The binder covers a long helix and the neighboring strands on the PID domain of human low density lipoprotein receptor adapter protein 1. This surface offers nonpolar patches, a rim rich in lysines and an exposed strand edge. The binder, an 85-residue minibinder, lays two helices across it and follows the edge with a short strand and a third helix.

Target sequence: LLEGMLFSLKYLGMTLVEQPKGEELSAAAIKRIVATAKASGKKLQKVTLKVSPRGIILTDNLTNQLIENVSIYRISYCTADKMHDKVFAYIAQSQHNQSLECHAFLCTKRKMAQAVTLTVAQAFKVAFEFWQVSKEEKEKRDKASQEGGDVLGAR

Starting binder sequence: QFPLRNFDFDSREGQAAFLQVLQAVVRVLVAADEAEEEGASGFSPEELRAAEDALIYLIRSFRRGFGLSEDDEFYYKAEPFEREQ

All structures and binding effects here are computed rather than measured. Each design is built on and compared with the baseline, the best design so far.

## Design 1

The Gln23Ile+Asp33Tyr+Phe81Trp mutant is expected to bind the target less avidly than the starting baseline. Binder Asp33 hydrogen-bonds to target Thr108 and forms a salt bridge with Lys109. Tyrosine trades both for packing, and two other salt bridges disappear. Binder Trp81 adds target Ile72 and Phe124 to its largely aromatic surroundings, but the polar losses may outweigh this. The baseline stays.

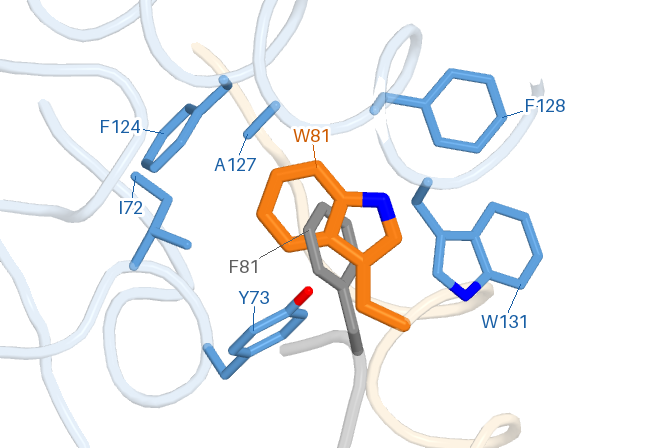
Phe81Trp near target Ile72, Tyr73, Phe124, Phe128 and Trp131, with the old side chain gray, the new one orange and target residues blue. These views use one predicted model apiece and draw its polar contacts as dashes; the discussion ignores those that don't recur across predictions.

## Design 2

The Val26Tyr+Tyr75Asp+Tyr76Val variant shows essentially unchanged predicted binding. The pose shifts, and the backbone of binder residue 76 pairs with target Ala80 instead of Cys78. Binder Asp75 gains a salt bridge to target Lys82 but sits near the like-charged Glu23, while binder Tyr26 reaches the backbone of target Ser8. Gains and losses may cancel, and nothing is kept.

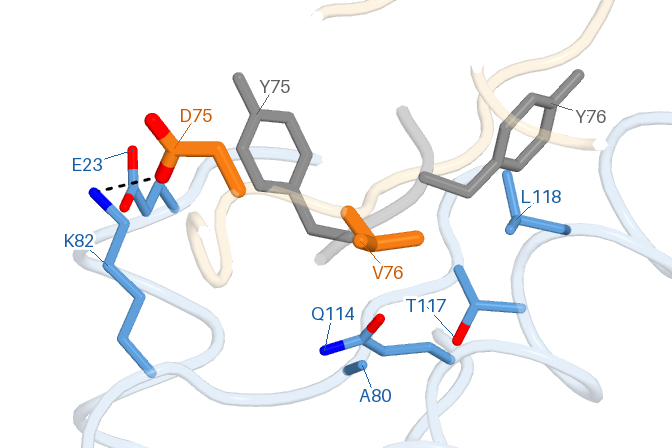
Tyr75Asp+Tyr76Val near target Glu23, Ala80, Lys82 and Leu118, with the old binder laid onto the new pose.

## Design 3

For the Leu19Trp+Ile56Asp variant, the predicted affinity improves. In the binder's first helix, Leu19 touches target Leu1 and Gln122. Tryptophan spreads across target Leu2, Met5, Ser52, Thr119, Gln122 and Ala123 and hydrogen-bonds to the Glu3 backbone, apparently filling a hollow too large for leucine. In the second helix, Asp56 replaces packing against target Lys111 with a salt bridge. Either mutation could contribute, and both enter the baseline.

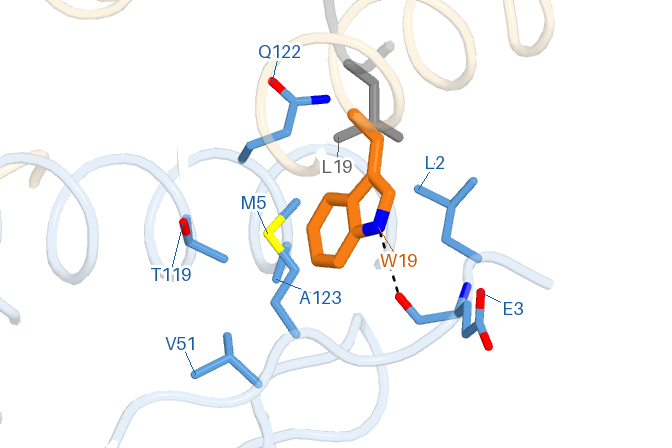
Leu19Trp among target Leu2, Glu3, Met5, Thr119, Gln122 and Ala123.

## Design 4

The modelled effect of Gln23Ala+Phe74Gly+Tyr76Ser on binding is slightly favorable. Binder Ala23 still touches target Met5. In the binder's strand, Gly74 gives up packing against target Thr117, while Ser76 meets target Lys21, replacing a tyrosine that has no stable contact in the Design 3 model. Removing two bulky rings may let the strand settle, and binder Tyr75 now pairs with target Cys78. All three mutations carry forward.

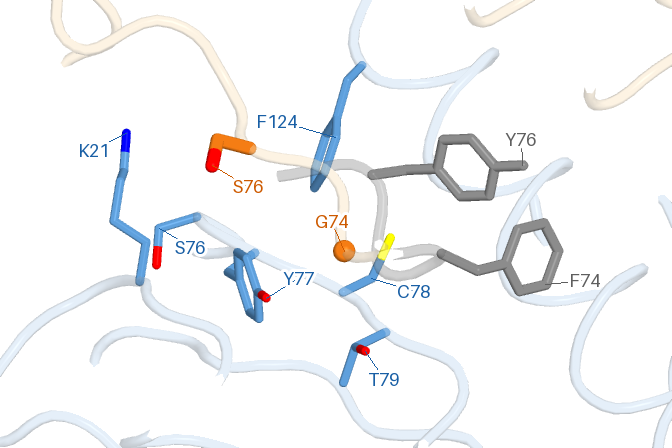
Phe74Gly+Tyr76Ser near target Lys21, Tyr77, Cys78 and Thr79, with the old binder laid onto the new pose.

## Design 5

The Phe18Trp+Leu22Gly+Val30Tyr mutant is predicted to bind far less avidly than the baseline. Binder Leu22 lies against target Met5, Leu118 and Thr119, whereas glycine only grazes Met5. Binder Trp18 and Tyr30 both add contacts, but Trp19 loses its hydrogen bond to target Glu3. Glycine plausibly removes central packing and weakens the first helix, though the larger rings may also disturb the fit. The baseline stays.

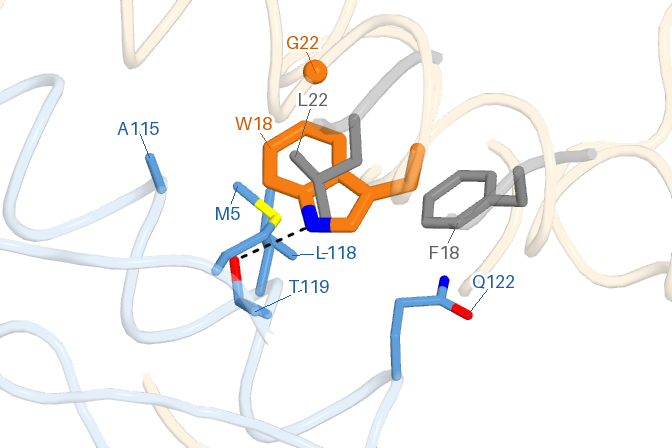
Phe18Trp+Leu22Gly against target Met5, Ala115, Leu118, Thr119 and Gln122.

## Design 6

The Phe18Leu+Tyr75Met variant shows much poorer computed binding. Binder Leu18 retains target Gln122 but no longer reaches Leu118. Binder Met75 keeps the backbone hydrogen bond to target Cys78 while losing its packing there. Both mutations replace a broad ring with an aliphatic chain, which suggests that at least one of these rings matters. Neither is kept.

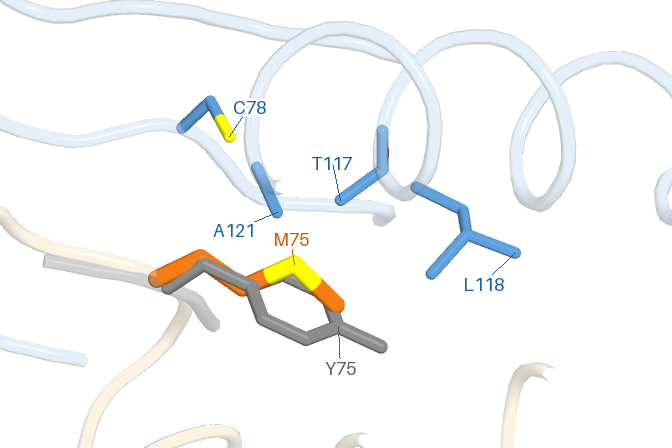
Tyr75Met beside target Cys78, Thr117, Leu118 and Ala121.

## Design 7

For the Ala16Val+Glu82Met variant, the predicted affinity holds steady. Binder Val16 firms up a marginal contact with target Leu2. Binder residue 82, in the third helix, only skims the target as either glutamate or methionine. Extra nonpolar surface at these margins seems to offer little, and the baseline stays.

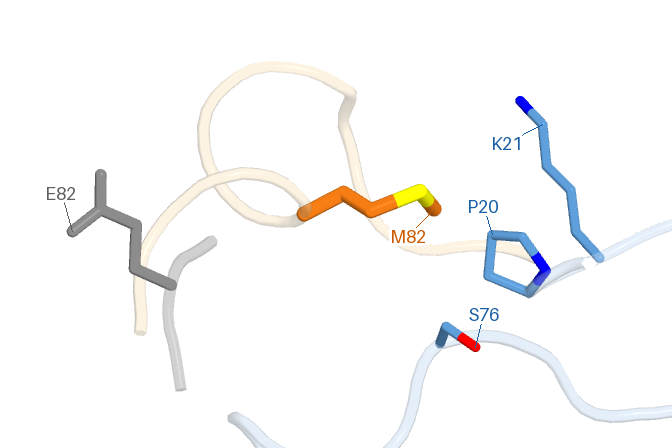
Glu82Met near target Pro20, Lys21 and Ser76, with the old binder laid onto the new pose.

## Design 8

Ala16Val+Pro80Ile+Glu84Ala has a favorable predicted effect on binding. In the binder's third helix, Pro80 touches target Trp131, whereas Ile80 lies against Ala121, Phe124 and Lys125. Binder residue 84 moves from target Tyr73 to Lys125 and Phe128. Binder Val16 again meets target Leu2, but it brings no evident gain in Design 7, so nonpolar repacking of the third helix is the likelier cause. All three mutations join the baseline.

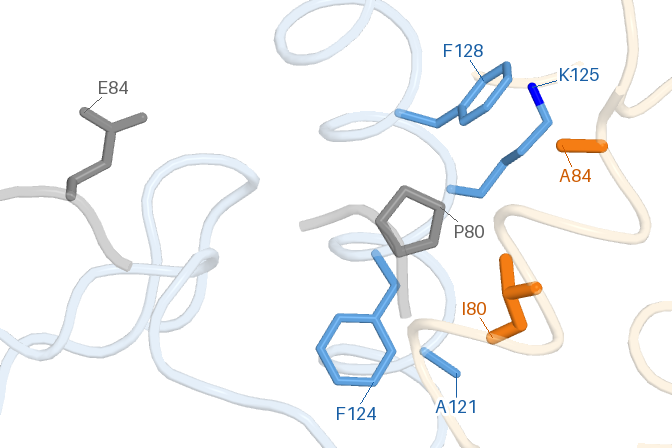
Pro80Ile+Glu84Ala against target Ala121, Phe124, Lys125 and Phe128, with the old binder laid onto the new pose.

## Design 9

The Gly65Ala+Tyr75Phe+Lys77Leu mutant is expected to bind much as the baseline does. Binder Phe75 reproduces the tyrosine's contacts with target Cys78, Thr117, Leu118 and Ala121, so the hydroxyl looks dispensable. Binder Leu77 loses the lysine's hydrogen bonds to the backbone of target Ile72, Tyr73 and Ile75, yet keeps its backbone pairing with Ser76 and its packing against Phe124. Binder residue 65 has no lasting target contact either way. Nothing carries forward.

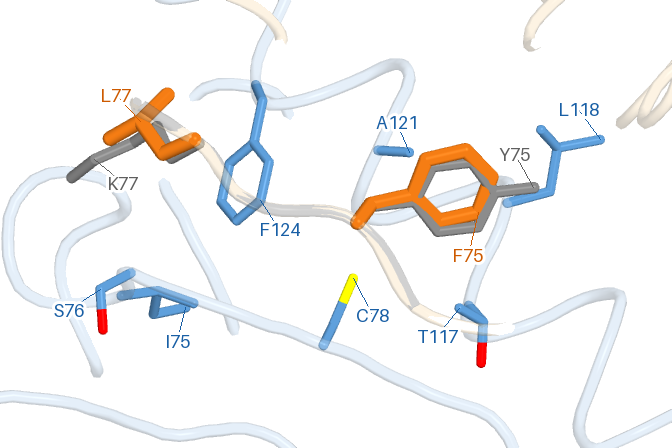
Tyr75Phe+Lys77Leu beside target Ser76, Cys78, Thr117, Leu118, Ala121 and Phe124.

## Design 10

The Gln15Leu+Gln20Arg+Phe66Tyr variant shows about the same modelled binding. Binder Leu15 exchanges a hydrogen bond to target Glu129 for packing along Lys125, Val126 and Glu129, possibly an even trade. Binder Tyr66 rests on target Lys125 as phenylalanine does, and binder residue 20 remains without a steady partner. The baseline stays.

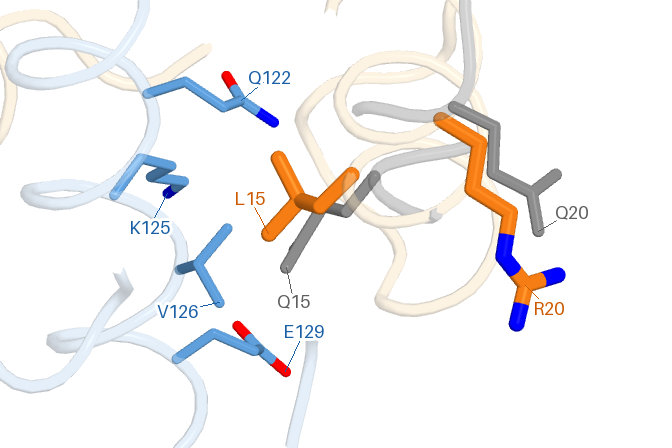
Gln15Leu+Gln20Arg with target Gln122, Lys125, Val126 and Glu129.

## Design 11

For the Leu55Gln+Asp71Gln variant, the computed affinity is roughly level. Binder Leu55 touches target Lys111, Gln114 and Ala115. Glutamine keeps only Lys111 but hydrogen-bonds to its backbone, which may compensate. Binder loop residue 71 bonds to target Lys82 through its own backbone with either side chain. Neither mutation is kept.

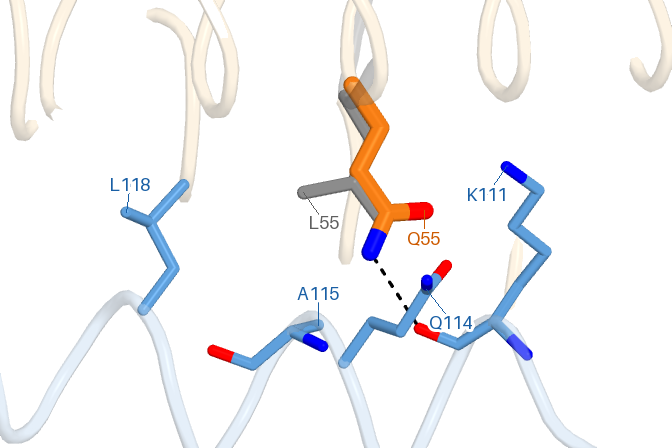
Leu55Gln near target Lys111, Gln114, Ala115 and Leu118.

## Design 12

The predicted effect of Lys77Pro+Ala84Leu on binding is unfavorable. Binder Pro77 still touches target Ser76 and Phe124, but loses both the lysine's side-chain hydrogen bonds and the backbone pairing with Ser76. Leucine preserves that pairing in Design 9, so proline's lack of a backbone NH is a plausible cause. Binder Leu84 has the same partners as alanine, although a cost from its bulk cannot be excluded. The baseline stays.

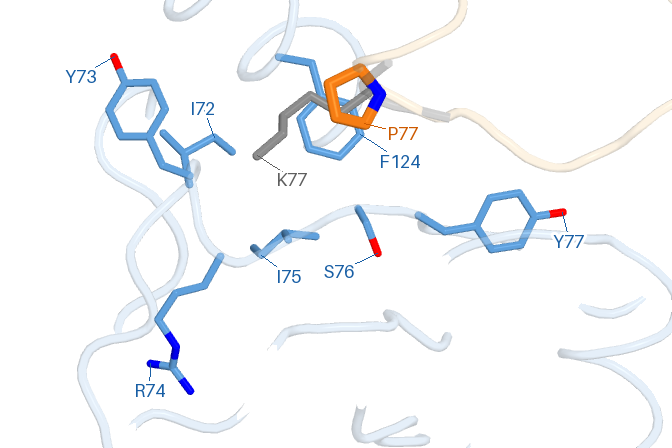
Lys77Pro beside target Ile72, Tyr73, Ile75, Ser76 and Phe124.

## Design 13

The Leu48Gln+Leu55Asp+Glu73Met mutant is expected to bind far less avidly than the baseline. Binder Asp55 gains a salt bridge to target Lys109 but leaves Gln114 and Ala115. Binder Met73 forfeits a salt bridge to target Arg110 and makes backbone bonds to Thr79 and Ala80, while binder residue 48 loses only a faint contact. Elsewhere, binder Phe18 and Leu22 both lose target Leu118. Since glutamine is tolerated at position 55, a charge there may unsettle the nonpolar core, but the mutations are not tested separately. None is kept.

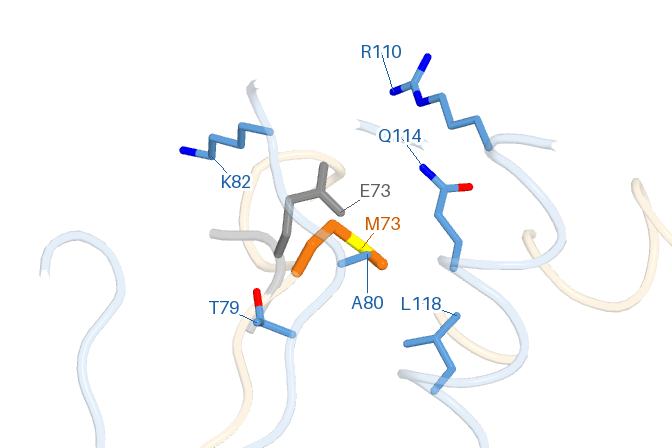
Glu73Met near target Thr79, Ala80, Lys82, Arg110 and Gln114.

## Design 14

The Asp56Gln+Asp72Arg variant shows essentially unchanged predicted binding. Binder Gln56 swaps the salt bridge to target Lys111 for a hydrogen bond to Gln114. In the binder's loop, Arg72 replaces a like-charge approach to target Glu23 with salt bridges to Glu23 and Glu24. The effects may offset each other, or these charge pairs may count for little. The baseline stays.

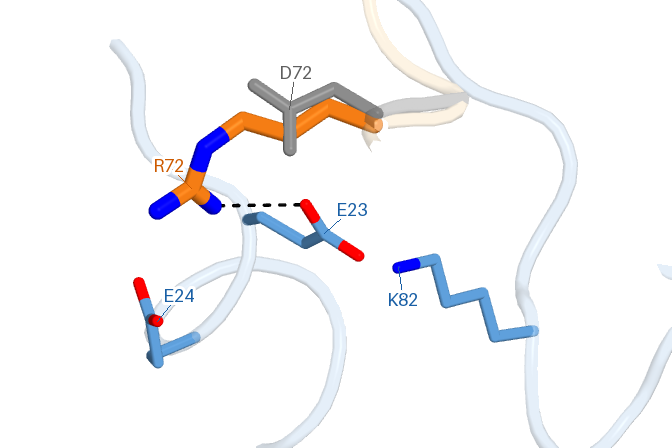
Asp72Arg near target Glu23, Glu24 and Lys82.

## The resulting binder

Design 8 is the best overall and is predicted to bind far better than the start. It carries Ala16Val+Leu19Trp+Gln23Ala+Ile56Asp+Phe74Gly+Tyr76Ser+Pro80Ile+Glu84Ala.

Its sequence: QFPLRNFDFDSREGQVAFWQVLAAVVRVLVAADEAEEEGASGFSPEELRAAEDALDYLIRSFRRGFGLSEDDEGYSKAEIFERAQ

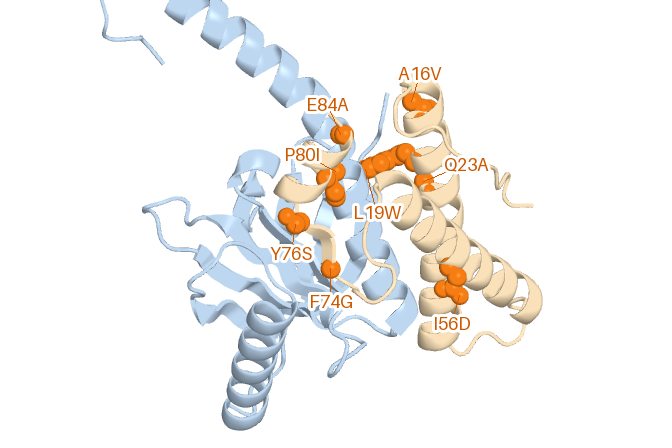
The whole final complex, with the target pale blue, the binder pale orange and side chains that differ from the start as orange spheres.

## What the target wants

Because mutations come in groups, single-position preferences are inferences. The predictions favor a nonpolar core over target Met5, Leu118, Thr119 and Gln122, built from binder Phe18, Trp19 and Leu22. Along the strand edge, they favor tyrosine or phenylalanine at binder position 75, with small neighbors slightly preferred, and backbones at 75 and 77 free to pair with target Cys78 and Ser76. Binder Ile80 and Ala84 suit the patch around target Phe124 and Phe128.

At the rim, the favored designs keep acidic binder residues at 33 and 73, near target Thr108 to Arg110. Binder position 55 accepts leucine or glutamine, 56 accepts aspartate or glutamine, and 15, 20, 65, 66, 71, 72 and 82 tolerate the substitutions tried. The predictions disfavor combinations that put glycine at binder position 22, aspartate at 55 or proline at 77, or that strip the rings from both 18 and 75.